# A nanobody against a Tai4 family immunity protein

A helical surface that mixes aromatic, small polar and charged side chains poses a problem of placement: a binder must cover the nonpolar parts while replacing the hydrogen bonds that polar groups lose when water is displaced. Here that surface belonged to a Vibrionaceae protein of the Tai4 family of type VI secretion system amidase immunity proteins, and the binder was a nanobody. Every structure and every verdict on binding below was computed, not measured.

Target sequence: MEIRRLVGSIGITLCSLSATASPLSTQSDEQLFKNFALASCIATYYKGSDVAKDAITAMQGYREFSELPLESFFEVSYLLEKDDMASYKSKNGSIIELAYCVDFSNSDGVKKLYAKAKSEL

Starting nanobody: QVQLQESGGGLVQAGGSLRLSCAASGGTFSRYIMGWFRQAPGKEREFVAASAGKIGFTYYADSVRGRFTISRDNAKNTVYLEMNSLKPEDTAVYYCAARGPEGSSLTSSGGYPFWGQGTQVTVSS

Co-folded model of the target and the binder:
């Protein structure tokens, strides 16, 4: 009498793909680009922190899930290097890096780069 | 006006590691996208990796992703390529290249106006 275990392949199928799609795959290219800009600002001004390391990883994800030209993401990095944080001082003279970074991601510079990138698709 | 000089090439056994260096002079180093390309005998020059910005935002060819690491030291005007888990198919002349931040394809050799002389990497089985 041959003892063969019933292969319950249906319940164990690699439908693990149906478990969860990455949240990044549902973001628009505009959302991904603005979030890349934010992450790059955080990585720059919070350098050495755990959140900066996380932001660097996030930048790769935002770029990888986007259909925008690779060069556009490099251009954002250099736009940040030119920006002036002096106007983001508190009354006590402290720089408010988070406020700057949020505003940078929504800046006219980033919007113009996104529009340029989109037009090249 | 930027001049590039590669070093660190050599002979290494498969599975081994090498670190290439590229010293830049002239121009403002922090303003350049730095790239590594390679050319095997009889093949076209192909993209390996690129680095830009203070944080060294990076991009890699699929064939080297996870094995090679590009990094830069803006204080020394130097870009590095750390090559691990080397394979015989990595045998090539490796070139350092530089370009401005604006332009067309990052991965096309035609997008880079400045080049080093190359350094030979040979991976034996």
């Amino acid at each position: 009498m041959e003892i063969r275990r019933l292969v319950g392949s249906i319940g164990i199928t690699l439908c693990s793909l149906s478990a969860t799609a990455s949240p990044l795959s549902t973001q628009s290219d505009e959302q991904l680009f603005k979030n890349f800009a934010l992450a790059s600002c955080i990585a720059t001004y919070y350098k050495g922190s755990d959140v900066a390391k996380d932001a660097i990883t996030a930048m790769q994800g935002y770029r990888e899930f986007s259909e925008l030209p690779l060069e556009s993401f490099f251009e954002v990095s250099y736009l940040l290097e030119k920006d002036d944080m002096a106007s983001y001082k508190s009354k006590n003279g402290s720089i408010i890096e988070l406020a700057y970074c949020v505003d940078f991601s929504n800046s006219d510079g980033v919007k113009k780069l996104y529009a340029k990138a989109k037009s090249e698709l | 006006q930027v001049q590039l000089q590669e070093s660190g090439g050599g002979l290494v056994q498969a599975g081994g590691s090498l670190r290439l260096s590229c010293a830049a002079s002239g121009g403002t180093f922090s303003r350049y996208i730095m790239g590594w390309f390679r050319q095997a005998p009889g093949k076209e020059r192909e993209f390996v990796a690129a680095s830009a910005g203070k944080i060294g935002f990076t991009y890699y060819a699929d064939s080297v992703r996870g094995r090679f690491t590009i990094s830069r030291d803006n204080a020394k005007n130097t870009v590095y390529l750390e090559m691990n888990s080397l394979k015989p198919e990595d045998t090539a002349v490796y070139y350092c290249a530089a370009r401005g931040p604006e332009g067309s394809s990052l991965t096309s050799s035609g997008g880079y106006p400045f080049w080093g002389q190359g350094t030979q990497v040979t991976v034996s089985s």

Residues are numbered sequentially along each chain, not by an antibody scheme. Edited residues always belong to the nanobody. Each variant was built on, and compared with, the working design, meaning the best so far.

1. The starting nanobody received arginine in place of Lys54, glycine in place of Ser104 and valine in place of Leu106. In CDR2, Lys54 had made a backbone hydrogen bond to target Glu81. In CDR3, Ser104 had grazed target Glu71, while Leu106 had lain against Leu70, Glu71 and Phe74. Predicted affinity rose sharply, and this became the working design. Arg54 rested on target Thr44 and hydrogen-bonded to Tyr45, while Val106 kept the leucine's backbone bond to Glu71 but left Leu70. Arginine's reach may have helped, although no edit was tested alone.

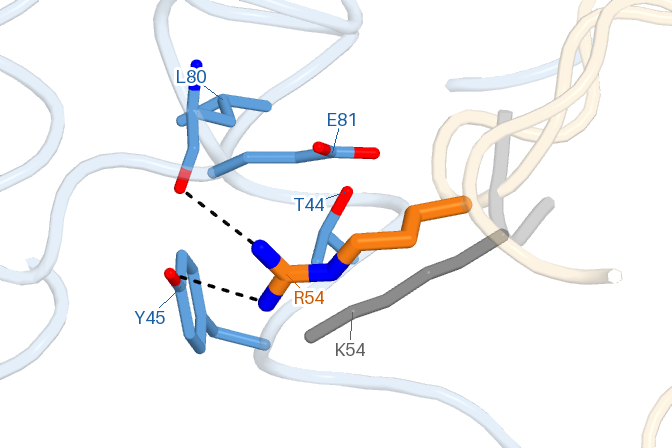
Arginine (orange) in place of Lys54 (gray), with target Thr44, Tyr45, Leu80 and Glu81 (blue). These views use one predicted model apiece and draw its polar contacts as dashes; the text goes by what most predictions agree on, which may be fewer bonds.

2. CDR3 took lysine in place of Arg99 and isoleucine in place of Gly100. Arg99 had only brushed target Tyr78, to which Gly100 had made a backbone hydrogen bond. The pair was predicted to be tolerated, without advantage, and was not kept. Neither new residue held a steady contact, and nanobody Arg31 also lost its backbone bond to Tyr78, suggesting that these bonds were dispensable.

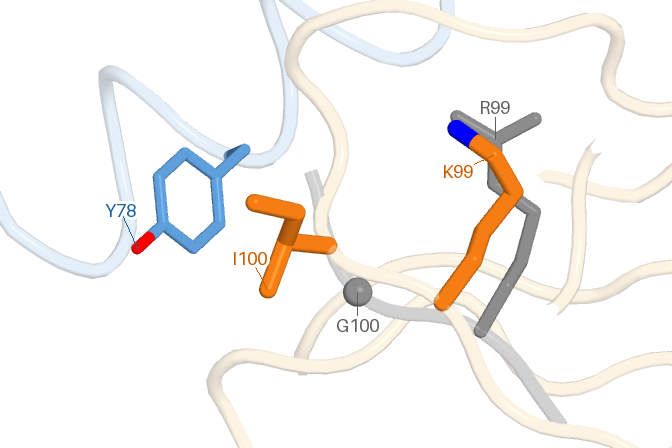
Lysine in place of Arg99 and isoleucine in place of Gly100, with target Tyr78.

3. The edits were tyrosine in place of Arg54, tryptophan in place of Phe57 and threonine in place of Ser105. Arg54 had engaged target Thr44 and Tyr45, Phe57 had nestled among Phe36, Gln60, Arg63, Leu70, Phe73 and Phe74, and Ser105 had hydrogen-bonded to Glu71. The variant was predicted to bind far worse and was dropped. No reliable complex emerged. Tryptophan may have been too large for so enclosed a position, but its effect could not be separated from the others.

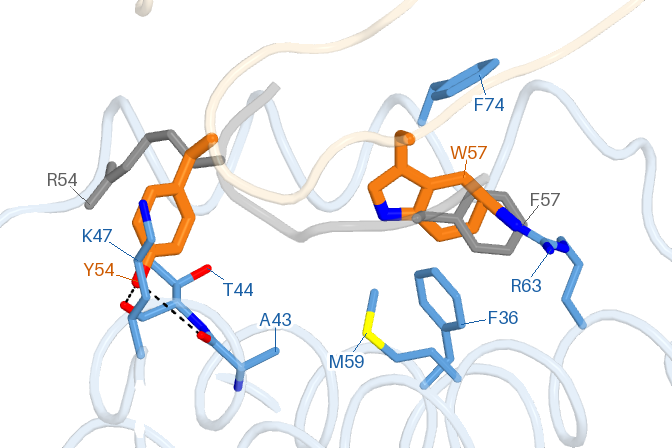
Tyrosine in place of Arg54 and tryptophan in place of Phe57, with target residues including Phe36, Thr44, Arg63 and Phe74.

4. This variant carried asparagine in place of Ile55 and leucine in place of Pro101. Ile55 had touched target Phe36, Ser40 and Ser77, and Pro101 had leaned on Tyr78. It was expected to be a stronger binder and became the working design. Asn55 hydrogen-bonded to target Ser40 and met Met59, while Leu101 reached both Glu75 and Tyr78. An amide plausibly suited the serine hydroxyl, and leucine offered more nonpolar surface; either could have contributed.

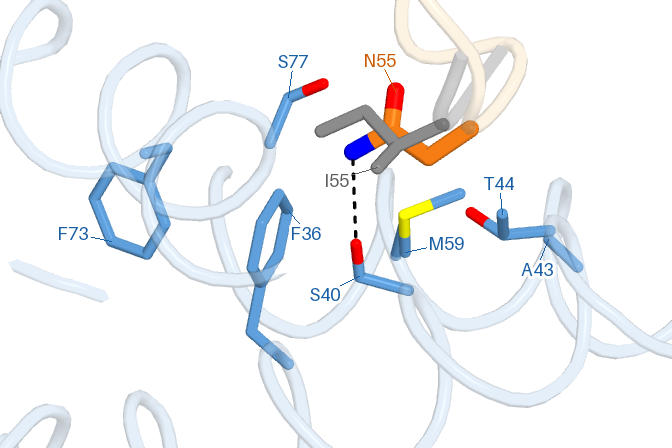
Asparagine in place of Ile55, with target residues including Phe36, Ser40, Met59 and Ser77.

5. Threonine in place of Ser30, in CDR1, was paired with lysine in place of Ser105. The former serine had skimmed target Glu81, and the latter had hydrogen-bonded to Glu71. Predicted affinity hardly moved, and the working design stood. Thr30 gained a hydrogen bond to Glu81, whereas Lys105 made only glancing contact with Glu71. The changes may have cancelled, or both bonds may have mattered little.

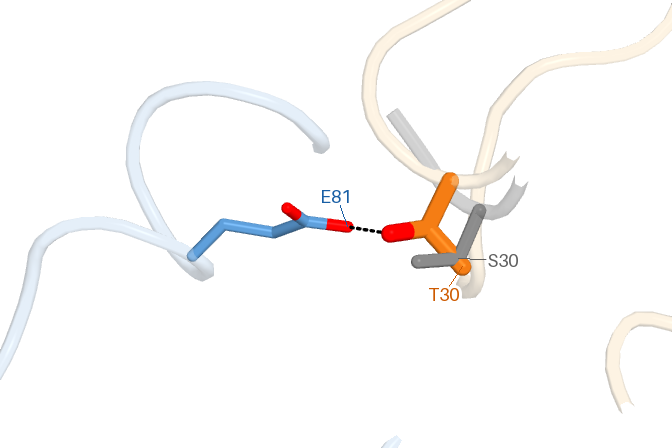
Threonine in place of Ser30, with target Glu81.

6. CDR2 received leucine in place of Ala52 and threonine in place of Asn55. Ala52 had sat against target Phe74, and Asn55 had bonded to Ser40 and touched Met59. A large predicted loss followed, and the edits were discarded. The nanobody shifted: Leu52 spread over target Phe74, Ser77, Tyr78 and Glu81, while Thr55 moved to Thr44, Leu80 and Glu81. Nanobody Ile33 and Ala50 both left Phe74. Leucine's bulk may have pushed the loop out of its seat.

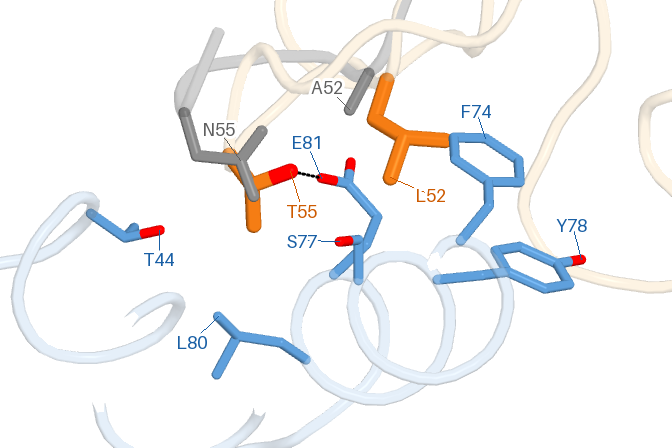
Leucine in place of Ala52 and threonine in place of Asn55, with the old binder laid onto the new pose and target residues including Thr44, Phe74 and Glu81.

7. Threonine in place of Ser30 returned, with valine in place of Asn55 and serine in place of Gly111. Ser30 had lightly touched target Glu81, Asn55 had bonded to Ser40, and Gly111 had held no steady contact. Predicted affinity fell steeply, so none was kept. Val55 lay against target Ser40, Met59 and Ser77 but had no side-chain group for hydrogen bonding. Since Thr30 had appeared harmless in variant 5 and Ser111 stayed off the target, valine was the likeliest cause.

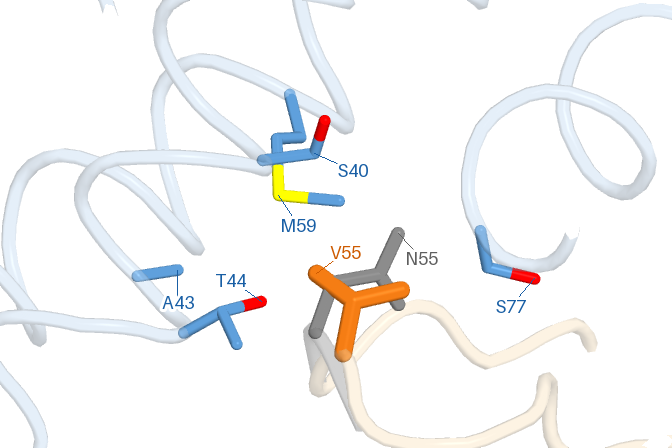
Valine in place of Asn55, with target Ser40, Ala43, Thr44, Met59 and Ser77.

8. The variant combined tyrosine in place of Arg54, tryptophan in place of Gly104 and asparagine in place of Thr107. Arg54 had rested on target Thr44 and Glu81, while Gly104 and Thr107 had grazed Glu71 and Leu70, respectively. The combination was predicted to be very damaging and was set aside. Tyr54 touched target Thr44, Ser77, Leu80 and Glu81 and hydrogen-bonded to Tyr45, and the other two positions remained marginal. These contacts did not explain the result, though losing a positive charge near Glu81 may have counted here and in variant 3.

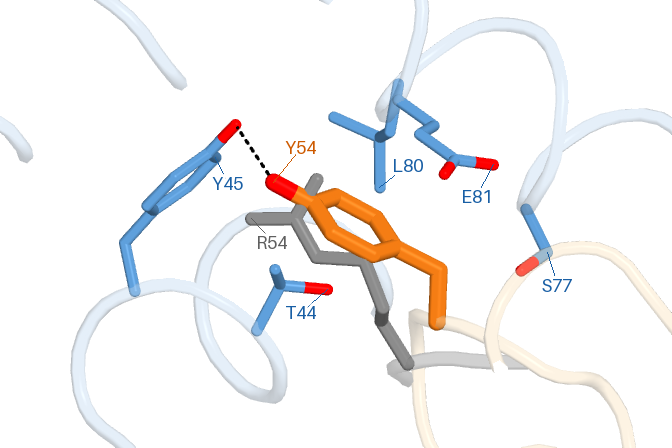
Tyrosine in place of Arg54, with target Thr44, Tyr45, Ser77, Leu80 and Glu81.

9. CDR2 took glycine in place of Ala52, asparagine in place of Gly53 and proline in place of Thr58. Ala52 had contacted target Phe74, Gly53 had scarcely reached Ser77, and Thr58 had hydrogen-bonded to Gln60. The variant was predicted to bind better and became the working design. Gly52 nearly let go of Phe74, but Asn53 hydrogen-bonded to target Ser77 and Glu81 and lay against Tyr78. Pro58 settled on target Ile56 and Gln60, and nanobody Asn55 added bonds to Thr44 and the Ser40 backbone. The richer polar network probably helped, perhaps with proline stiffening the loop.

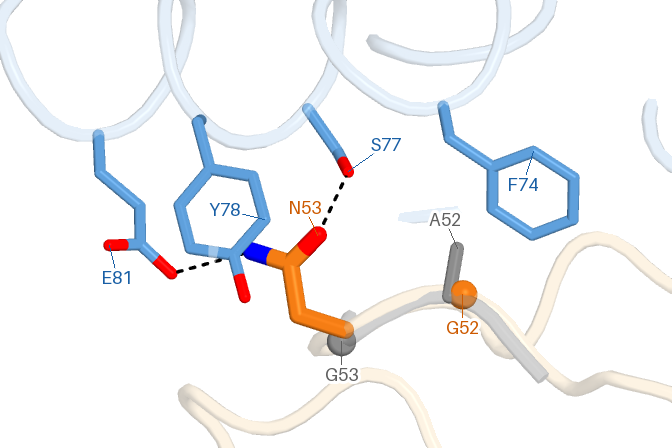
Glycine in place of Ala52 and asparagine in place of Gly53, with target Phe74, Ser77, Tyr78 and Glu81.

10. The edits were glycine in place of Asn53, alanine in place of Asn55 and leucine in place of Glu102. Asn53 had bonded to target Ser77 and Glu81, Asn55 to Ser40 and Thr44, and Glu102 had lacked a steady partner. A weaker binder was expected, and the working design was retained. Gly53 made only a backbone bond to target Tyr78, Ala55 touched Ala43 and Met59, and Leu102 stayed clear. Removing both amides was the probable cost.

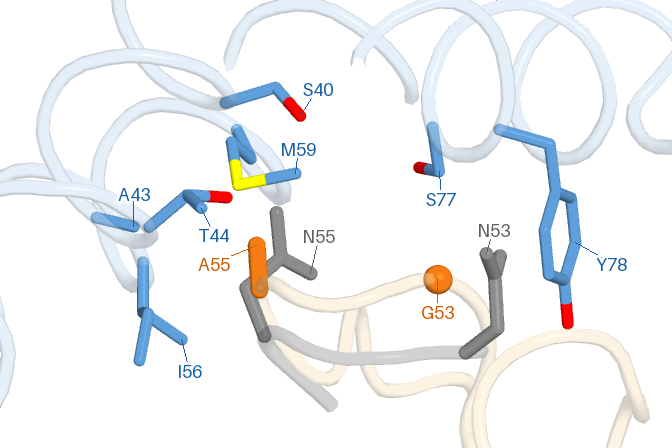
Glycine in place of Asn53 and alanine in place of Asn55, with target residues including Ser40, Thr44, Ser77 and Tyr78.

11. Threonine in place of Tyr59 came with asparagine in place of Ser105. The tyrosine, in CDR2, had covered target Arg63, Leu70 and Phe74, while the serine now barely met Glu71. Predicted affinity dropped greatly, and neither edit was adopted. The nanobody could not be placed with confidence. Because position 105 had accepted lysine earlier, the likelier explanation was that threonine could not span what the ring had covered.

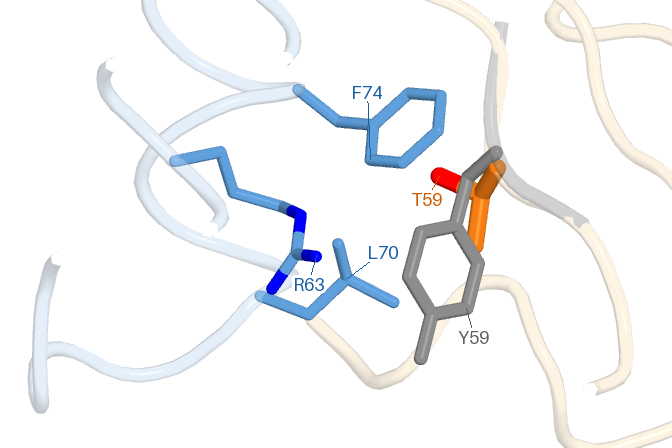
Threonine in place of Tyr59, laid onto the earlier design's pose, with target Arg63, Leu70 and Phe74.

12. CDR1 received threonine in place of Arg31 and threonine in place of Ile33, alongside glycine in place of Asn53. Arg31 had formed a salt bridge with target Glu81 and a backbone bond to Tyr78, Ile33 had touched Phe74 and Tyr78, and Asn53 had bonded to Ser77 and Glu81. The result was a predicted loss, and it was not carried forward. Thr31 merely rested on Glu81, Thr33 retained only Phe74, and Gly53 just brushed Ser77. All three had left Tyr78, and a new salt bridge from nanobody Arg54 to Glu81 apparently did not compensate.

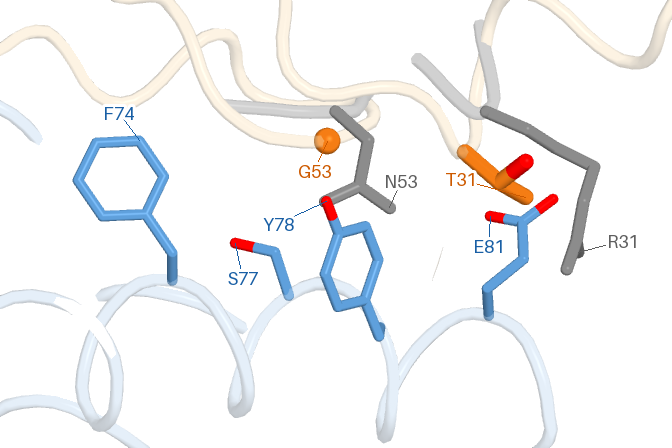
Threonine in place of Arg31 and glycine in place of Asn53, with target Phe74, Ser77, Tyr78 and Glu81.

13. CDR3 took glutamate in place of Gly100, tyrosine in place of Leu101 and valine in place of Ser105. Leu101 had lain on target Glu75 and Tyr78, while Gly100 and Ser105 had skimmed Tyr78 and Glu71, respectively. The variant was expected to be a much weaker binder and was dropped. With no dependable model of the complex, the cause stayed uncertain; added negative charge near an acidic helix and crowding by tyrosine were both possible.

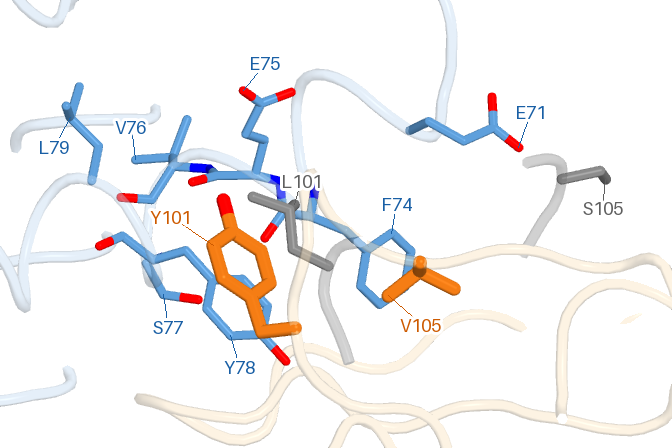
Tyrosine in place of Leu101 and valine in place of Ser105, laid onto the earlier design's pose, with target residues including Glu71, Glu75 and Tyr78.

14. Histidine in place of Tyr59 was paired with proline in place of Arg99. Tyr59 had spanned target Arg63, Leu70 and Phe74, and Arg99 had grazed Tyr78. The pair was predicted to be severely damaging and was rejected. No convincing binding arrangement was found. The smaller, more polar ring may have covered that patch poorly, or proline may have distorted CDR3.

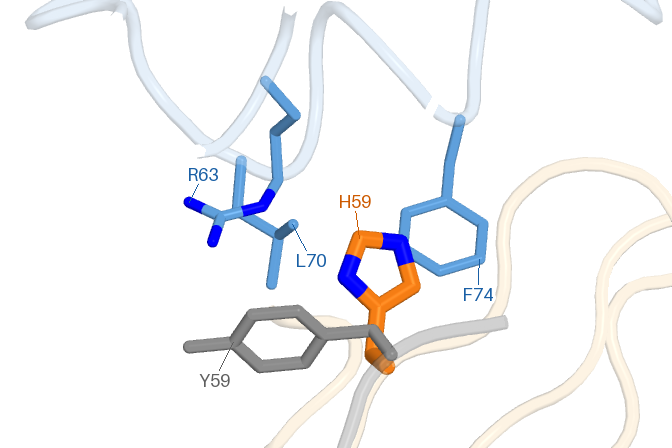
Histidine in place of Tyr59, laid onto the earlier design's pose, with target Arg63, Leu70 and Phe74.

15. CDR2 received serine in place of Asn53, valine in place of Phe57 and methionine in place of Tyr59. Asn53 had bonded to target Ser77 and Glu81. Phe57 had contacted target Phe36, Met59, Gln60, Arg63 and Phe74, and Tyr59 had shared the last two and added Leu70. The variant was predicted to bind far worse, and the working design stayed. Its position on the target was unresolved, plausibly because both aromatic rings had been removed at once.

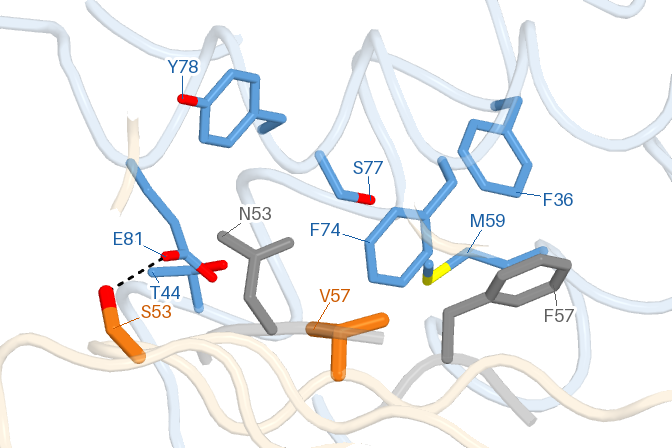
Serine in place of Asn53 and valine in place of Phe57, with target residues including Phe36, Met59, Phe74, Ser77 and Glu81.

The best design overall was variant 9, which also carried the edits of variants 1 and 4. Its interface was modelled with confidence, and it was predicted to bind far better than the starting nanobody.

Final sequence: QVQLQESGGGLVQAGGSLRLSCAASGGTFSRYIMGWFRQAPGKEREFVAASGNRNGFPYYADSVRGRFTISRDNAKNTVYLEMNSLKPEDTAVYYCAARGLEGGSVTSSGGYPFWGQGTQVTVSS

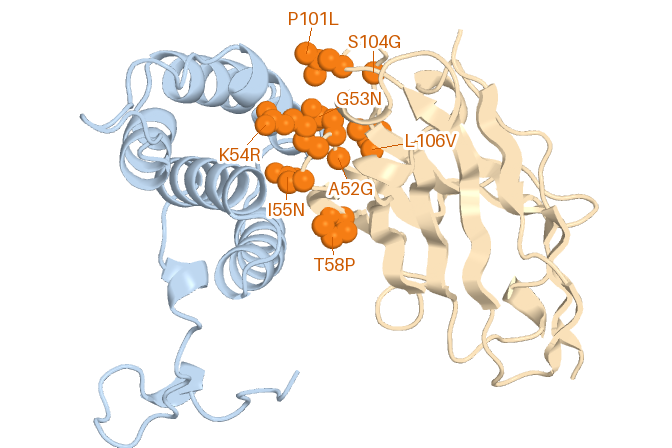
The whole final complex, with the target pale blue, the nanobody pale orange and side chains that differ from the start as orange spheres.

Because edits came in groups, the preferences of single positions remained inferences. The predictions favored a CDR2 with two kinds of chemistry. Nanobody Phe57 and Tyr59 laid aromatic rings over target Phe36, Met59, Arg63, Leu70 and Phe74, and every variant that replaced either lost a reliable pose. Nanobody Asn53 and Asn55 supplied small amides for target Ser77 and Glu81 and for Ser40 and Thr44, respectively.

Around this core, the predictions favored arginines at nanobody positions 31 and 54 near target Glu81, and aliphatic side chains at 33, 58, 101 and 106 against target Ile56, Phe74 and Tyr78. Conservative changes at 30 and 99 seemed to matter little. The predictions argued against bulk at 52, a return to glycine at 53, tyrosine at 54, and valine, threonine or alanine at 55, even where a replacement touched more of the target.